The target is a DUF6497 family protein: MSFLALPSVAEPVTLPSGGQVDLHEILTESGDDAKVTRLRYVTIGYAPDAAGQDSTLRDATFLCQNRALPILSQPTDGQTIIISLADRAAPFGVMDASVAQIFEVFTVRNDTCIWEAF

The starting binder is a nanobody: QVQLVESGGGLVQAGGSLRLSCAASESIFSSYAMGWFRQAPGPEREFVATIVGAGGRTYYRNSVKGRFTISRDNAKNTVYLQMNNMKPEDTAVYYCAAGGNEVGFKSGQYDYWGQGTQVTVSS

A model of the two together, with the target as the first chain:
Amino acid sequence: MSFLALPSVAEPVTLPSGGQVDLHEILTESGDDAKVTRLRYVTIGYAPDAAGQDSTLRDATFLCQNRALPILSQPTDGQTIIISLADRAAPFGVMDASVAQIFEVFTVRNDTCIWEAF
Amino acid sequence: QVQLVESGGGLVQAGGSLRLSCAASESIFSSYAMGWFRQAPGPEREFVATIVGAGGRTYYRNSVKGRFTISRDNAKNTVYLQMNNMKPEDTAVYYCAAGGNEVGFKSGQYDYWGQGTQVTVSS
């Protein structure tokens, strides 16, 4: 009887735009008003800030809904999810103007990522 | 080194308005998160508003949403906070801050700070 234990390996995610990304970091922090979870992605072979805002929002919404929520075992209404896409891995919070990056902020409600337009 | 200088603070009656300005020494604002924080008597600077370079997205603390507006003028290297319908609980020293390339809601996520400007709302 053969037993094969496969390691849990993060595979590149293909986005609705056709772009591919790797998850490189998850950060959780307590905010003043709500819990904040950041999923930090690195794009493969493209600059995320060159895409149109509609395409970027669609991709980030997909990641929030189909990757971030499943990773959160019990998402809480009102918590914040931040999806970032960068053209390379960079330390969080370090000012580096050479990194091409975008991000979108969502609020969780009824297991749904709601985009905040403000 | 980025230097930030706030101005526009002062005394205002409840229901009134003030506009704060934050002049930066460098023209790289569109690449960084710019934010306003405030400190009333107490240990922590609380997040007020941020504007972030990729697309100029804005985010607000819930208690100021609808009353305060953050904006920027990249040609003047200046960030603004328009504060309307002010309340006594808005009384604080207001700080302009510049951070990394991601939105931040915590003061520890910002590297550069101004000296602050006092805002007092009388009732």

All structures and binding changes described here are computed predictions, not measurements.

Q: What do Tyr32Phe in CDR1 and Gly55Asn in CDR2 do to the starting binder?

A: They are expected to enhance affinity, and this variant becomes the current lead. Tyr32 rests against target Met95, whereas Phe32 also reaches Asp96 and Ala97, so a ring without the hydroxyl may settle better on that loop. Asn55 grazes target Gln53 and Phe103, where glycine has no steady contact. Either substitution could be responsible.

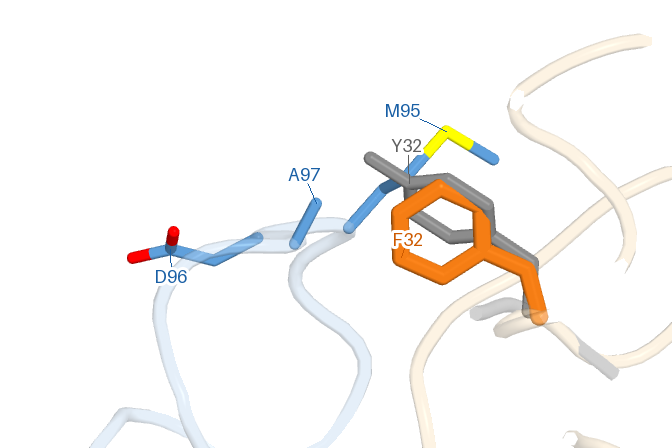
Tyr32Phe is shown with the old side chain in gray, the new one in orange, and target Met95, Asp96 and Ala97 in blue. Dashes in these pictures mark polar contacts in a single prediction; only those that persist from model to model count as bonds in the text.

Q: How does the current lead respond to Val52Thr and Asn55Asp, both in CDR2?

A: Affinity is expected to fall, so neither is kept. Thr52 still meets target Phe103, but its hydroxyl may suit that ring less than valine's methyl does. Asp55 loses asparagine's light contacts and brings a negative charge toward an acidic target.

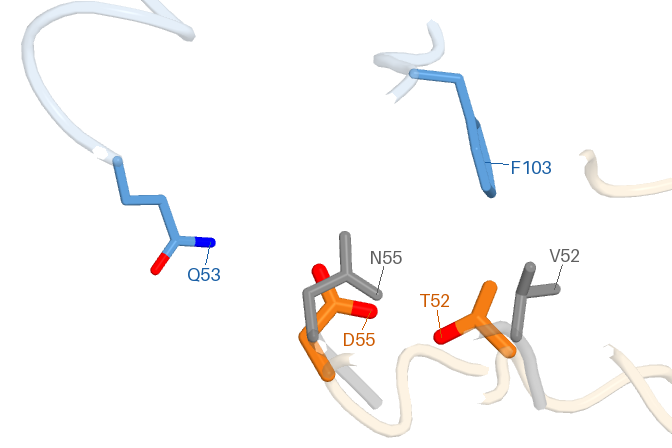
Val52Thr and Asn55Asp appear beside target Gln53 and Phe103.

Q: What about Phe32Tyr, Tyr59Val and Asn101Tyr, one in each CDR?

A: This step is expected to reduce affinity sharply and is discarded. In the current lead, Tyr59 lies against target Phe103 and Val105, while Asn101 hydrogen-bonds to the backbone of target Asp96 and Val99. Valine may be too short for the first role and tyrosine too bulky for the second, but the variant has no reliable modelled placement to confirm this.

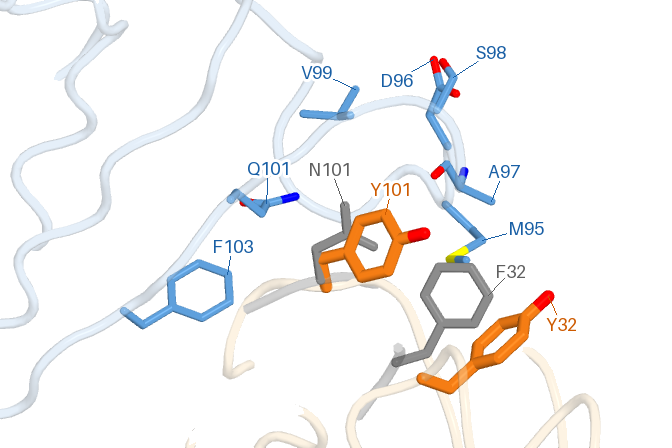
Asn101Tyr and Phe32Tyr are drawn with target Met95 through Val99, Gln101 and Phe103.

Q: What follows from Phe29Ser in CDR1 with Gly99Phe and Phe105Ile in CDR3?

A: A large gain in affinity is expected, and all three enter the current lead. Gly99 only skims target Met95, whereas Phe99 lies against target Phe92 and Gly93. Ile105 nestles against target Glu29 and Val36, replacing a ring that merely brushes Val36 and Ile82. Binder position 29 has no steady contact either way. Closer CDR3 packing plausibly helps, though no substitution is tested alone.

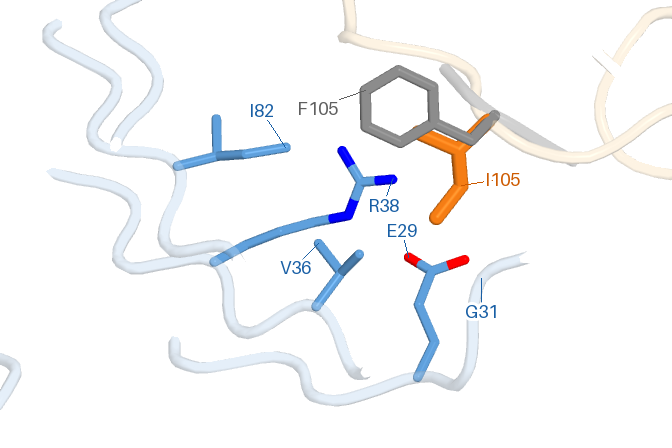
Phe105Ile is shown among target Glu29, Val36, Arg38 and Ile82.

Q: How does Ser31Ala, alone in CDR1, fare?

A: It is expected to reduce affinity greatly, so serine stays. Ser31 lightly touches target Met95, Asp96 and Ala97. Alanine sits against target Ala97, while binder Arg57 loses contact with target Val105. These small differences do not explain so large a drop.

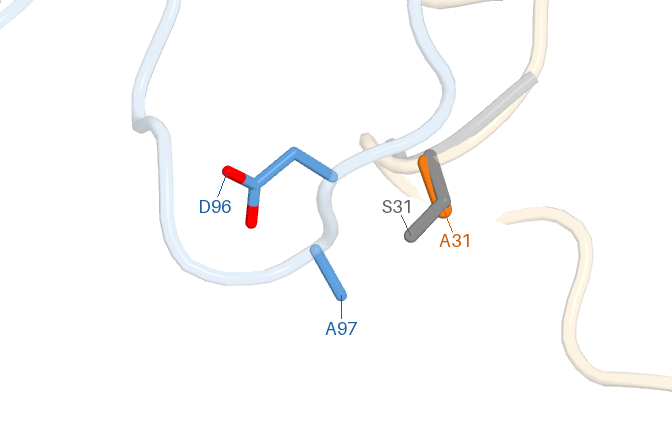
Ser31Ala appears next to target Asp96 and Ala97.

Q: What happens when Phe32Ala joins the CDR3 substitutions Glu102Arg and Tyr112Asn?

A: Much lower affinity is expected, and the current lead stands. Glu102 forms salt bridges with target Arg38 and Arg40. Arginine, probably repelled by them, loses both and lies against target Phe92 and Gly93. Ala32 and Asn112 scarcely reach target Met95, which both original rings contact, and the binder shifts position.

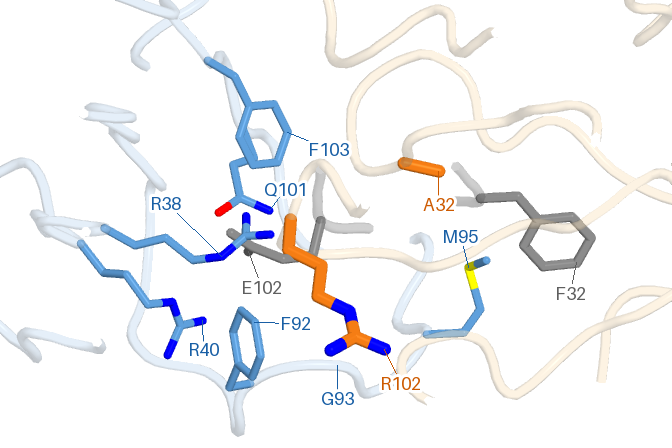
Glu102Arg and Phe32Ala are drawn with target Arg38, Arg40, Phe92 and Met95.

Q: What is the effect of Phe32Asn with Phe99Gly and Val103Ile in CDR3?

A: The trio is expected to reduce affinity and is set aside. Asn32 only grazes target Met95 and Asp96, and Gly99 gives up the packing against target Phe92 and Gly93. Like valine, Ile103 contacts target Ile82 and Phe103 and hydrogen-bonds through its backbone to target Arg38. The two missing rings are therefore the likelier cause.

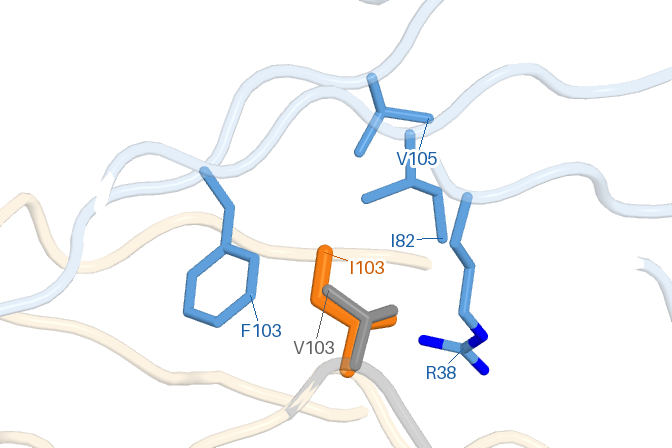
Val103Ile is shown with target Arg38, Ile82, Phe103 and Val105.

Q: Suppose the binder takes Val52Ile in CDR2 and Asn101Ile in CDR3?

A: Expected affinity drops steeply, and neither carries forward. The variant cannot be placed with confidence. In the current lead, Val52 touches target Phe103, and Asn101 lies against target Gln101 with a backbone hydrogen bond. Isoleucine might crowd the first site or fit poorly in the polar surroundings of the second.

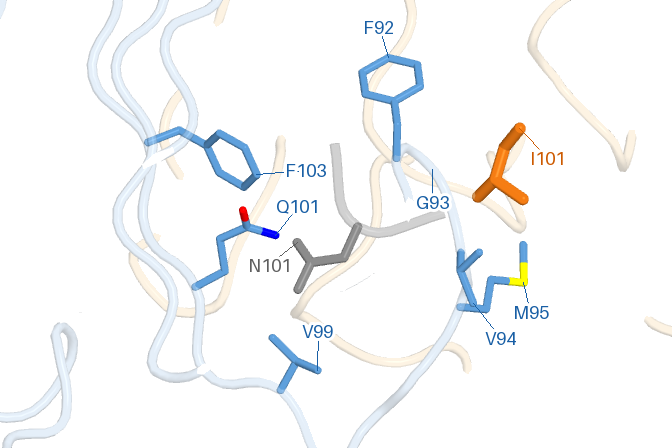
Asn101Ile is overlaid on the earlier design's pose, near target Met95, Val99 and Gln101.

Q: How do Ser31Phe, Ala54Gly and Ile105Phe, spread over the three CDRs, play out?

A: They are expected to reduce affinity severely and are dropped. No dependable pose emerges. Phe31 adds bulk beside the target's Met95 loop, Gly54 removes a methyl that meets target Asp49, and Phe105 replaces the isoleucine against target Glu29 and Val36. Earlier designs dock with Phe105, so it is unlikely to be the whole explanation.

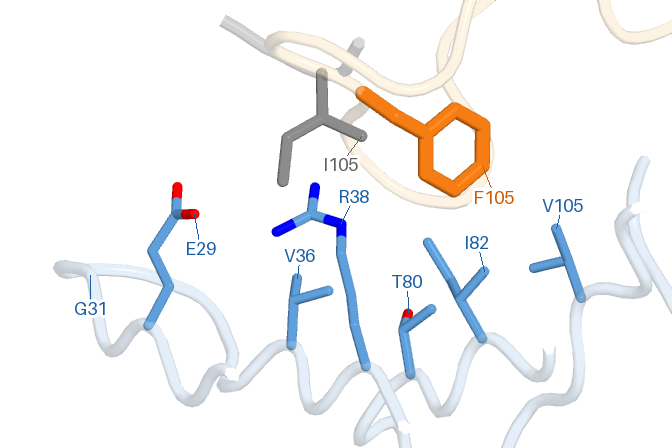
Ile105Phe appears among target Glu29, Val36, Arg38 and Ile82.

Q: What comes of pairing Phe32Leu with Glu102Val?

A: A large loss of affinity is expected, leaving the current lead unchanged. Leu32 preserves the contact with target Met95. Val102 touches target Phe92 and Gly93 but cannot form salt bridges with Arg38 and Arg40. As with Glu102Arg, losing the negative charge is a likely cause, though neither step isolates it.

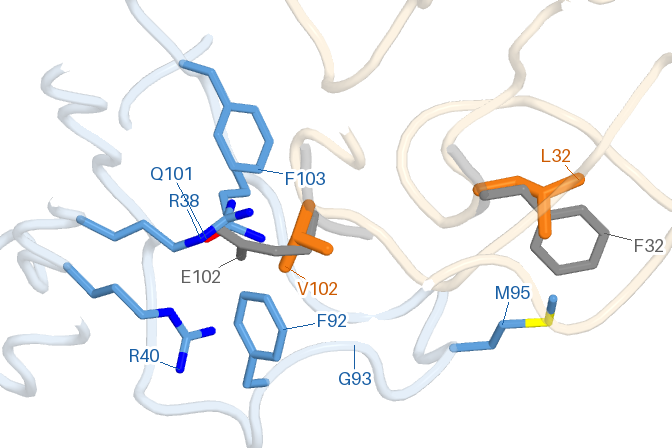
Glu102Val and Phe32Leu are shown beside target Arg38, Arg40, Phe92 and Met95.

Q: And Gly53Phe with Tyr59Phe, both in CDR2?

A: These are expected to reduce affinity strongly and are not retained. Gly53 sits close to target Gln101 and Phe103, where a ring may not fit. Phe59 lacks the hydroxyl with which tyrosine can hydrogen-bond to target Thr80. Both explanations are tentative, since the variant's placement is uncertain.

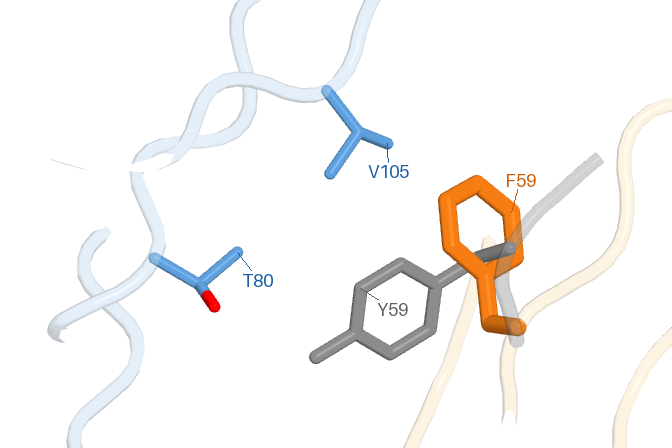
Tyr59Phe is drawn with target Thr80 and Val105.

Q: What does Ala54Leu do on its own in CDR2?

A: It is expected to enhance affinity and joins the current lead. Leucine keeps alanine's contact with target Asp49 and its backbone-to-backbone hydrogen bond with target Gln101, and adds packing against Ala100, Gln101 and Ile102. Covering more of this strand apparently outweighs the loss of binder Tyr59's hydrogen bond to target Thr80.

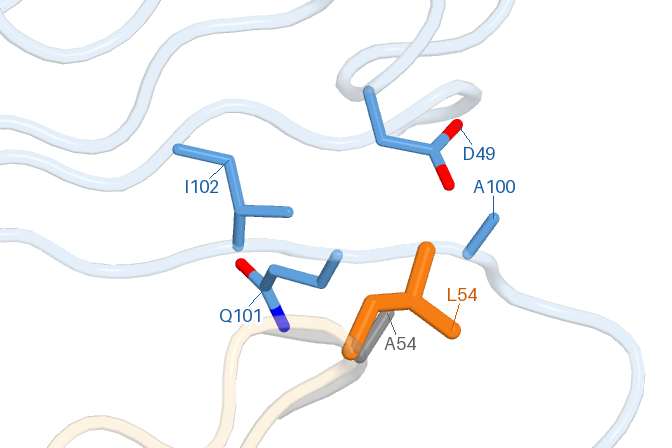
Ala54Leu appears with target Asp49, Ala100, Gln101 and Ile102.

Q: Where do Ser31Asn in CDR1 and Asn101Lys in CDR3 take the design?

A: Affinity is expected to be much reduced, so both are left behind. Asn31 gains hydrogen bonds to the backbone of target Ala97 and Val99. Lys101, however, abandons asparagine's bonds with target Val99 and Gln101 and lies against target Phe92 and Gly93. Binder Phe99 loses those same two contacts, suggesting that the long lysine displaces it.

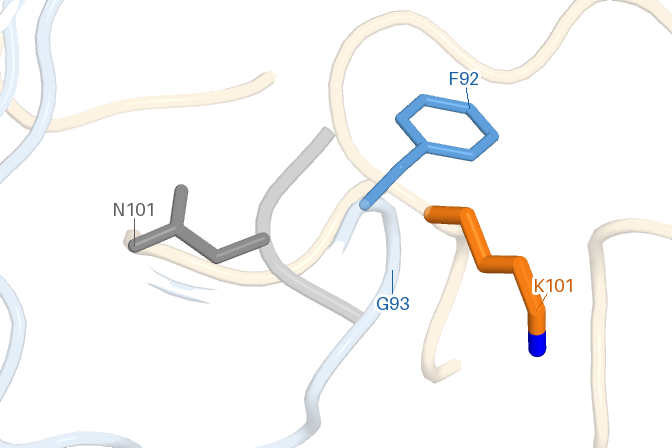
Asn101Lys is shown by target Phe92 and Gly93, with the old binder overlaid on the new pose.

Q: What if CDR3 receives Gly100Asp and Glu102Pro?

A: The pair is expected to reduce affinity heavily and is rejected. In the current lead, Gly100 shares a backbone-to-backbone hydrogen bond with target Gly93, a close approach that a side chain could obstruct. Proline removes the charge that pairs with target Arg38 and Arg40 and may distort the loop. Without a trustworthy pose, this remains inference.

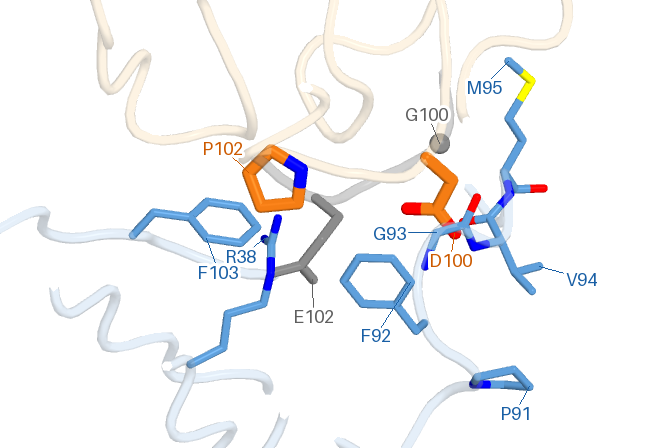
Glu102Pro and Gly100Asp are overlaid on the earlier design's pose, near target Arg38, Phe92 and Gly93.

Q: How does the binder fare with Phe32His and Gly100Gln?

A: A steep decline in affinity is expected, and neither is adopted. His32 still contacts target Met95. Gln100 meets that methionine too, but loses glycine's backbone bond with target Gly93. The binder shifts, and its Asn55 loses hydrogen bonds to target Phe103 and Glu104, consistent with there being little room at binder position 100.

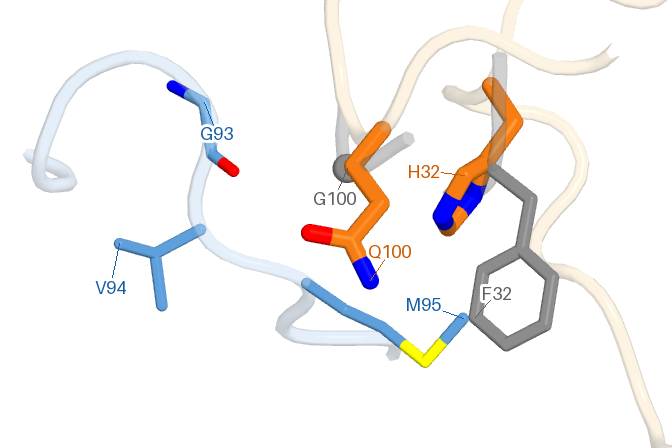
Gly100Gln and Phe32His appear beside target Gly93, Val94 and Met95.

The best design overall carries Phe29Ser, Tyr32Phe, Ala54Leu, Gly55Asn, Gly99Phe and Phe105Ile. Its interface is confidently modelled, and its expected affinity is far above that of the starting binder.

Its sequence is: QVQLVESGGGLVQAGGSLRLSCAASESISSSFAMGWFRQAPGPEREFVATIVGLNGRTYYRNSVKGRFTISRDNAKNTVYLQMNNMKPEDTAVYYCAAFGNEVGIKSGQYDYWGQGTQVTVSS

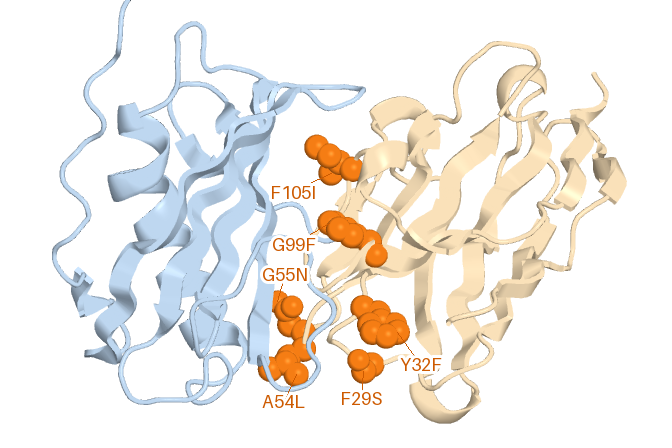
The final complex shows the target in pale blue and the binder in pale orange, with side chains that differ from the start as orange spheres.

Against this target, the predictions favor a CDR3 that combines charge, backbone pairing and nonpolar packing. That means acidic Glu102 for target Arg38 and Arg40, tiny Gly100 against target Gly93, and compact, polar Asn101 beside target Val99 and Gln101. Around these, aromatic Phe99 covers target Phe92, while branched Val103 and Ile105 meet target Ile82 and Val36, respectively. Binder Phe32 and Tyr112 supply rings for target Met95.

In CDR2, the predictions favor nonpolar Leu54 along target Ala100 to Ile102, the only gain traced to a single substitution. They also retain Val52 against target Phe103, Asn55 and Arg57 as partners for target Glu104, and Tyr59 against target Val105.

They disfavor alanine in place of binder Ser31. Less certainly, because these substitutions come in groups, they disfavor removing the binder's charge at 102, shrinking its rings at 32 and 99, replacing Asn101, or adding bulk at Gly53 or Gly100.